# Substitutions in a minibinder for a META domain-containing protein

The target is a META domain-containing protein from Micrococcaceae.

Target sequence: MKIVELVWGMRRIPFFRSWAIFMMLASSCAISGGKSQDPTGLWGQQEQGQPWLKLFKEGKAAGSDGCNNLMSTWSQEAEKISFSAMASTMMYCHGVDTWLSTADHATIQDGSLLVFDANDQQIGTLPRGER

Starting binder sequence: NHHFTEKELEEEIKKLMKEVERFYDHLLENLKDERERAQAASDFILYLQLLEIALEEKDEDMYRDVAQQFEDFKEAFRGSSPENRKIYEEWAAQ

A model of the two together, with the target as the first chain:
């Protein structure tokens, strides 16, 4: 008996079955999709002064906030992409909005990466880049 | 719009790693403030980690971005104070 089968059996409490069936009939979740999108690749444009983030299959992330280079790791649970705290070089760039350095998590919507800080406030958007 | 072969890219990345190391070795020897030396060591480690990713992934665009940002850092360092300008100019004269 596999651990998956044991956990599955324990989670089938009878009085929750009608609630689970009701949720499935409300099926707007199916329209929203239940599948996470692949976040790997380039987000933004690798141009001087522009923010960008590249996500690698093994969970590494590298980028720039337009001024400083960034290093992080990423993981994905459902639609949410989470970043470890951004490590960055410490240069000052006059007139550059370095918002990406405070990124905490992101979601993908309409081919763009919507980026949020630790307070769940959207801080910016990166279009999918050429890979 | 120059494109490197994989071998040329590896050579360019390794060359940049050596240049980064030489610059930050010079900073660590000449910066008098402990906080500035700690920041320089941190920046050095970060640049090496980024270049290791570029080498592993054979990513020419990442190499070019890191190379440009390292040049920008050197110019910012040069302009940050009269002391740092002197440190930079001594390194550049080598």
């Amino acid at each position: 008996m596999k651990i998956v089968e044991l956990v599955w059996g324990m989670r089938r409490i009878p009085f929750f079955r009608s609630w689970a069936i009701f949720m499935m009939l409300a099926s707007s979740c199916a329209i929203s999709g239940g599948k996470s999108q692949d976040p790997t690749g380039l987000w933004g444009q690798q141009e001087q002064g522009q923010p960008w983030l590249k996500l690698f299959k093994e969970g590494k992330a590298a980028g720039s906030d337009g001024c400083n280079n960034l290093m992080s790791t990423w993981s994905q649970e459902a639609e949410k992409i989470s970043f470890s705290a951004m490590a960055s070089t410490m240069m000052y760039c006059h007139g550059v909005d370095t918002w990406l350095s405070t990124a905490d998590h992101a979601t993908i919507q309409d081919g763009s990466l919507l980026v949020f800080d630790a307070n769940d406030q959207q801080i910016g958007t990166l279009p999918r880049g050429e890979r | 719009n120059h494109h490197f072969t994989e071998k040329e890219l590896e050579e360019e990345i390794k060359k940049l790693m050596k240049e980064v190391e030489r610059f930050y070795d010079h900073l660590l020897e000449n910066l008098k403030d402990e906080r500035e030396r700690a920041q320089a060591a941190s920046d050095f480690i970060l640049y090496l980690q980024l270049l290791e990713i570029a080498l592993e992934e054979k990513d020419e665009d990442m190499y070019r971005d890191v190379a440009q940002q390292f040049e920008d850092f050197k110019e910012a360092f040069r302009g940050s104070s009269p002391e740092n300008r002197k440190i930079y100019e001594e390194w550049a004269a080598q």

All structures here are predicted, and each binding outcome is computed from the modelled interface rather than measured.

## Step 1: L50K and D59S

What follows when the starting binder takes L50K in helix 2 and D59S in the next loop?

Result: A large predicted loss, so the start remains the current lead. Binder L50 rests against target A62, N69 and M71, and binder D59 forms a salt bridge with target K54. The variant cannot be placed reliably. Burying a charge and removing an ion pair could each be costly, but their effects are not separated.

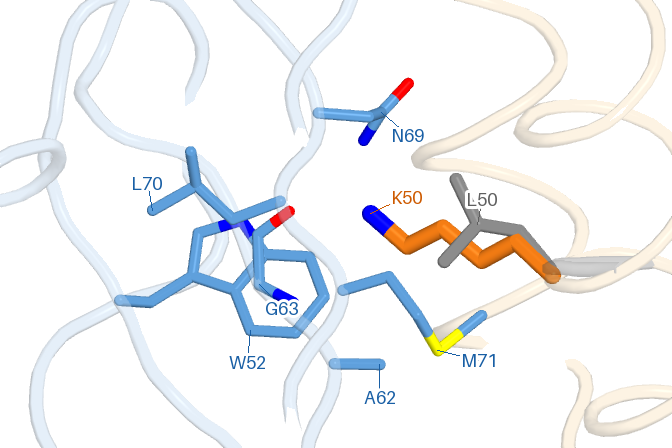
L50K near target A62, N69 and M71, with the old side chain gray, the new one orange and target residues blue. The close-ups each come from a single predicted structure, whose polar contacts are dashed; the description keeps to bonds found in a majority of the models.

## Step 2: L50Y and I53E

How does the binder fare with L50Y and I53E, a turn apart in helix 2?

Result: It underperforms in silico by a wide margin and is set aside. Binder L50 and I53 form a nonpolar patch, with I53 touching target F56, K60 and M71. No dependable pose emerges for the variant. A bulky ring and a carboxylate plausibly suit this surface less well than two aliphatic side chains.

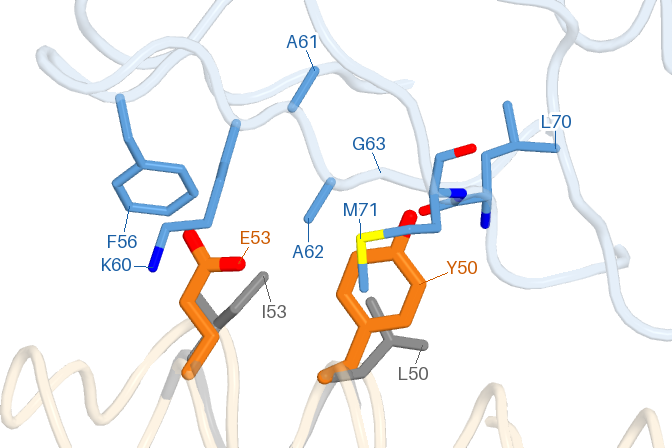
L50Y and I53E near target F56, K60, A62 and M71.

## Step 3: L46F and D61Q

What is the effect of L46F in helix 2 with D61Q in helix 3?

Result: The modelled interface deteriorates sharply, and the current lead stands. Binder L46 nestles among target M71, A87, S88 and T89, whereas binder D61 only grazes target Q46. Crowding by the larger phenylalanine is a reasonable suspicion, although the variant's placement is too uncertain to confirm it.

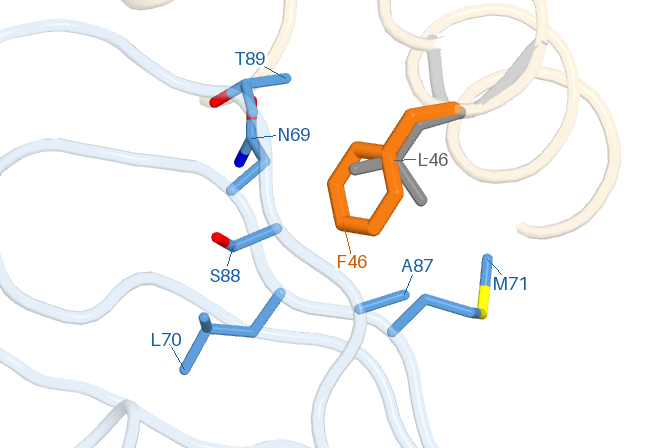
L46F beside target M71, A87, S88 and T89.

## Step 4: Q69N

Q69N shortens an amide side chain in binder helix 3 by one carbon. How does it compare?

Result: A predicted gain, making this the current lead. Binder Q69 hydrogen-bonds to target S64 and N69. The asparagine still lies against target N69 but bonds to the backbone of target C67, while binder D43 eases away from target T89. The shorter reach may place the amide more comfortably against this target loop.

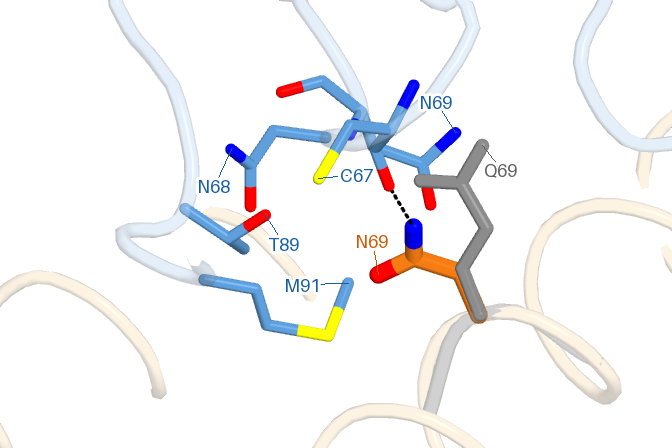
Q69N beside target C67, N68 and N69.

## Step 5: D43N and F73V

What happens with D43N in helix 2 and F73V in helix 3?

Result: The prediction is about level, and neither is kept. Binder residue 43 only skims target S88, T89 and M90, charged or not. Binder V73 meets target M91 as F73 does, and binder N69 adds a hydrogen bond to target T89. The ring at position 73 appears dispensable.

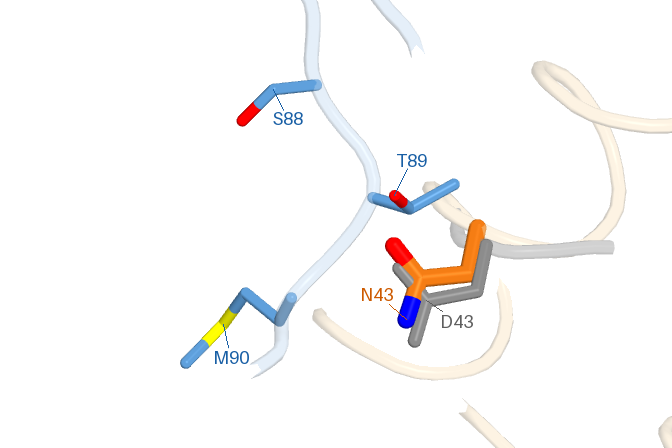
D43N near target S88, T89 and M90.

## Step 6: L28F and Q68F

How do two phenylalanines fare, L28F in helix 1 and Q68F in helix 3?

Result: Essentially unchanged in silico, so the current lead stays. Binder residue 28 trades target I3 and L6 for M1, and binder F68 settles against target Q48. Contacts gained elsewhere may be offset by losses, which include the hydrogen bonds from binder D65 to target W52 and from binder N69 to target C67.

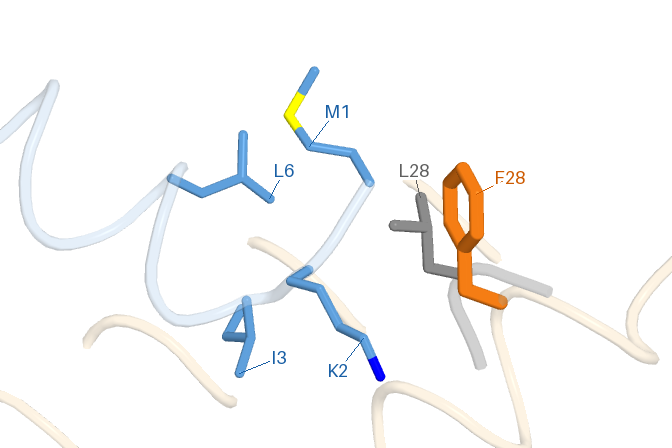
L28F near target M1, I3 and L6.

## Step 7: Q49M and E56V

Q49M and E56V make binder helix 2 more hydrophobic. What does the prediction show?

Result: No appreciable change, and the pair is not carried forward. Binder M49 makes fuller contact with target M71, while binder L50 loses target A62. E56V removes a salt bridge to target K60 but also a negative charge close to target E58, so favorable and unfavorable effects may cancel.

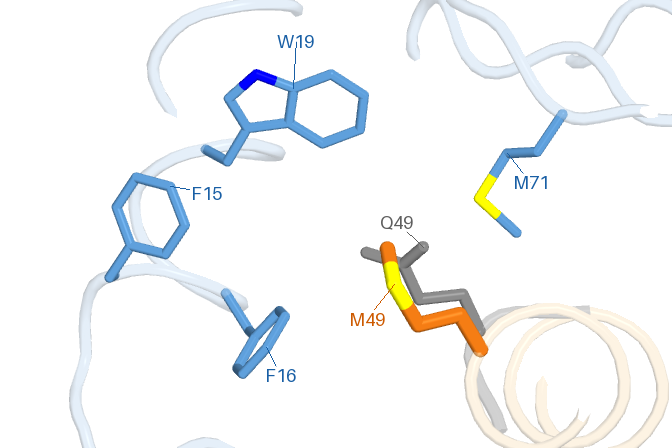
Q49M near target F15, F16, W19 and M71.

## Step 8: N69V

What does N69V, a branched nonpolar replacement in binder helix 3, do?

Result: It comes out behind in the prediction, and asparagine stays. Valine still touches target N69, but its side chain cannot hydrogen-bond to the backbone of target C67. Although binder D43 regains contact with target T89, this site seems to prefer a short polar group.

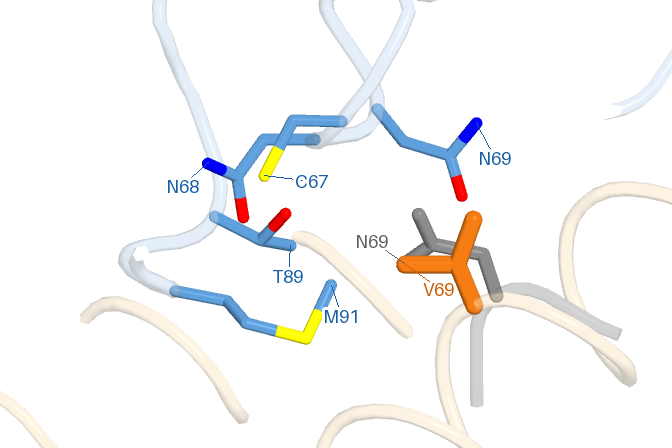
N69V beside target C67, N68 and N69.

## Step 9: E56W and E57W

How does the binder respond to E56W and E57W at the end of helix 2?

Result: With a large predicted loss, leaving the current lead in place. Binder E56 pairs with target K60, and binder E57 leans on target F56. The variant has no trustworthy pose. Since step 7 tolerates losing that salt bridge, the bulk of adjacent tryptophans is the likelier problem.

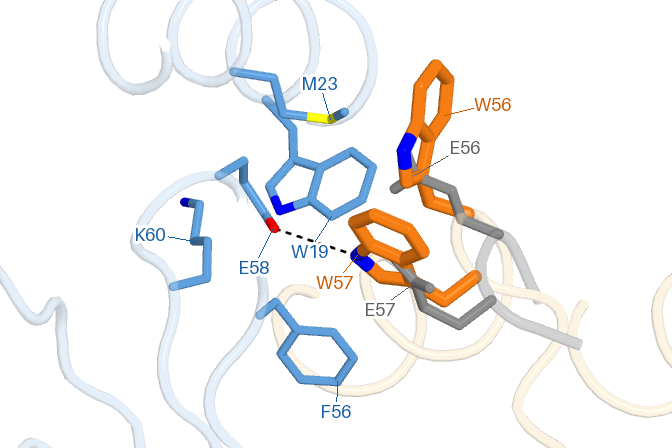
E56W and E57W near target F56, E58 and K60.

## Step 10: Q39I

What comes of Q39I, which swaps an amide for a hydrocarbon in helix 2?

Result: A near tie in the prediction, so glutamine remains. Either side chain lies against target M90, and binder Q49 picks up contact with target M71 in the variant. The flexible M90 side chain seems able to accommodate both shapes.

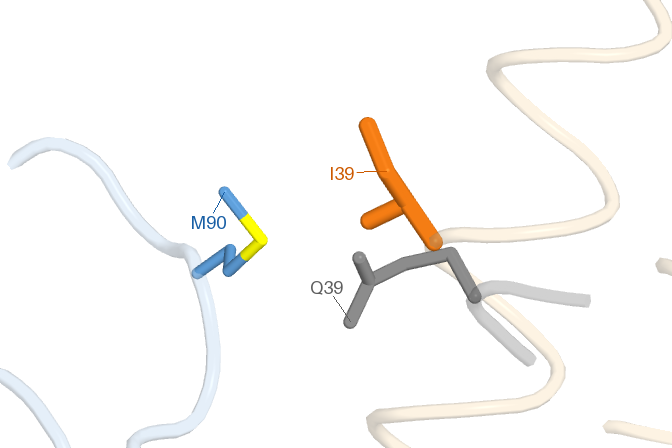
Q39I beside target M90.

## Step 11: Q39V and E57I

How do the β-branched substitutions Q39V and E57I perform in helix 2?

Result: The pair underperforms in silico and is dropped. Binder V39 still meets target M90, and binder I57 still meets target F56. Elsewhere, binder I53 loses target M71 and binder M62 loses target A62, while binder D43 and Q49 gain contacts. These mixed shifts do not clearly explain the loss.

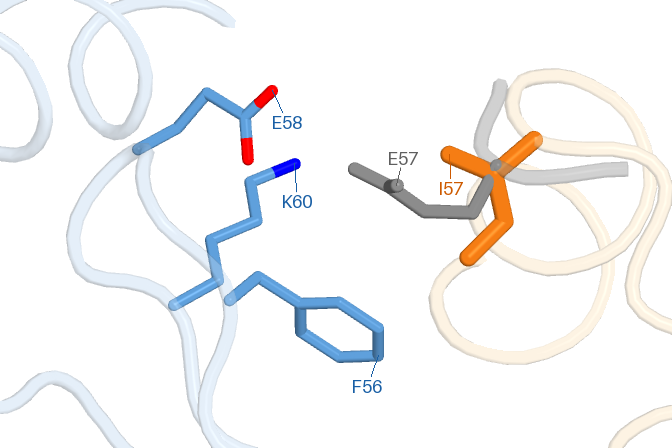
E57I near target F56, E58 and K60.

## Step 12: L46I and F73S

What follows from L46I in helix 2 together with F73S in helix 3?

Result: The modelled interface improves, and both join the current lead. Binder I46 keeps target A87, S88 and T89, and binder S73 still touches target M91. Target M71 loses binder residues 46 and 53 but gains binder Q49. Binder D43 now rests on target T89 and hydrogen-bonds to the backbone of target M90. The helices may sit better against this loop, though neither substitution can be credited alone.

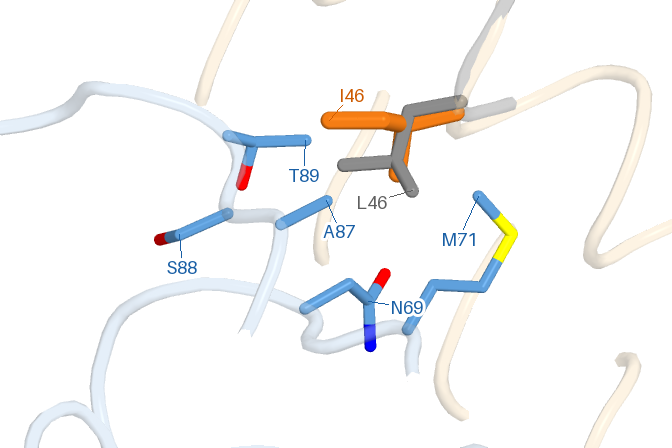
L46I beside target M71, A87, S88 and T89.

## Step 13: E57Y

How does E57Y, an aromatic substitution at the end of helix 2, compare?

Result: It runs about even in silico and is not adopted. Binder Y57 keeps contact with target F56 and replaces a like-charge approach to target E58 with a hydrogen bond. That looks favorable, so the contacts leave the tie unexplained.

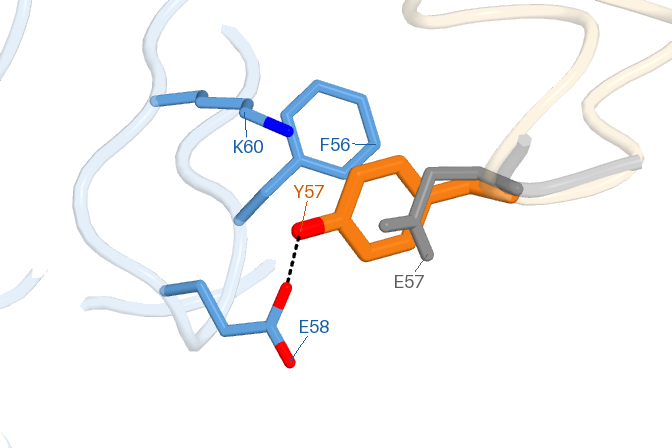
E57Y near target F56, E58 and K60.

## Step 14: Q39W and Y47N

Q39W enlarges one helix 2 side chain and Y47N shrinks another. What is the net effect?

Result: A predicted loss, and the current lead holds. Binder W39 preserves contact with target M90, but binder N47 scarcely reaches target T89, where the tyrosine rests. The hydrogen bond from binder D65 to target W52 also disappears. Reduced cover of T89 may matter, although the tryptophan could contribute too.

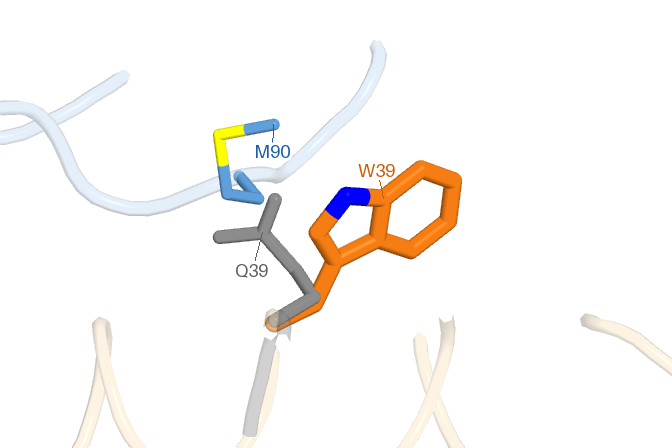
Q39W beside target M90.

## Step 15: M62L and A76Q

What happens when binder helix 3 receives M62L and A76Q?

Result: The variant comes out ahead in the prediction and becomes the current lead. Binder L62 keeps target A62 but gives up target F56. Binder Q76 retains alanine's contact with target M91 and extends to target Y92, hydrogen-bonding to its backbone. Binder Q39 also gains a bond to the backbone of target M90, and binder D61 meets target R131. A fuller hold on the loop may explain the gain, but the substitutions are not tested separately.

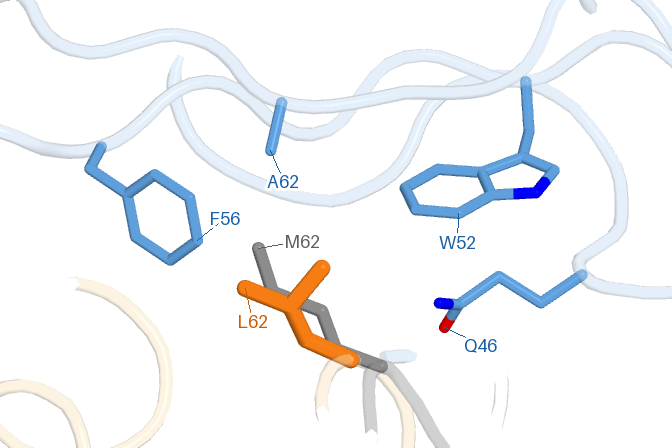
M62L near target W52, F56 and A62.

## Step 16: Q39I and S73A

What is the effect of removing polar groups through Q39I in helix 2 and S73A in helix 3?

Result: The modelled interface is about as good as before, and neither is retained. Binder I39 and A73 still touch target M90 and M91, respectively. The hydrogen bond from binder Q39 and the packing of binder D61 against target R131 are lost, suggesting that neither is essential.

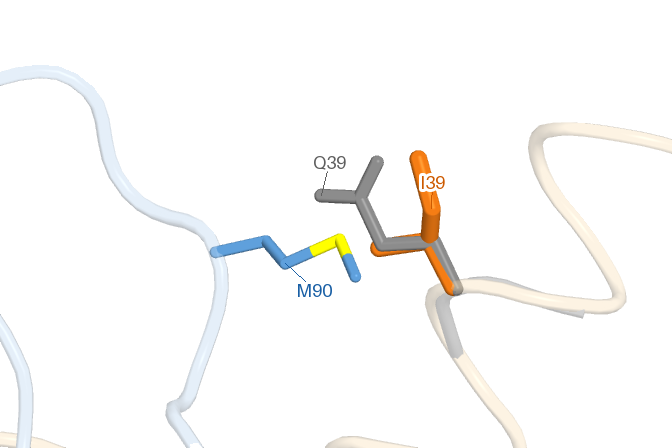
Q39I beside target M90.

## What this target wants from a binder

The best design, from step 15, carries L46I, M62L, Q69N, F73S and A76Q, and far outperforms the start in silico.

Final sequence: NHHFTEKELEEEIKKLMKEVERFYDHLLENLKDERERAQAASDFIIYLQLLEIALEEKDEDLYRDVAQNFEDSKEQFRGSSPENRKIYEEWAAQ

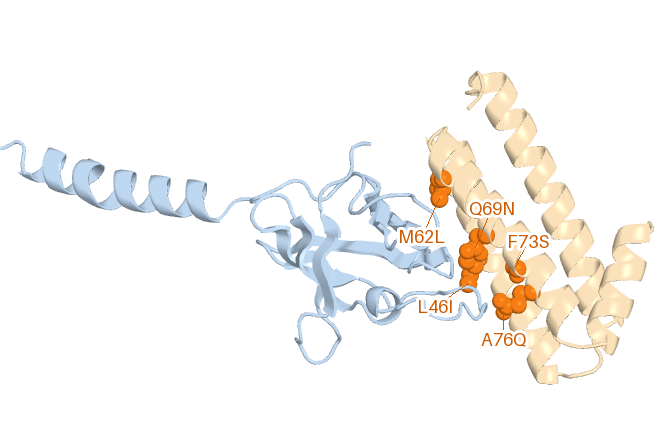
The final complex, with the target pale blue, the binder pale orange and side chains that differ from the start as orange spheres.

The predictions favor medium-sized aliphatic side chains at the center of the interface: binder I46 against target A87 to T89, and binder L50, I53 and L62 over the strands bearing target F56, A62 and M71. Around them, the best design offers polar groups to the target backbone, with binder N69 bonding to C67, D43 to M90 and Q76 to Y92. Of these, only position 69 is tested alone, and there asparagine is preferred to glutamine and valine.

Binder Y47 covers target T89 and binder D65 engages target W52, while binder E56, D59 and D61 pair with target K60, K54 and R131. Small side chains suffice at binder position 73, and position 39 accepts glutamine or isoleucine.

The largest predicted losses all come from paired substitutions, so their lessons are tentative: avoid charges or aromatic bulk in the patch formed by binder positions 46, 50 and 53, and avoid adjacent tryptophans at 56 and 57.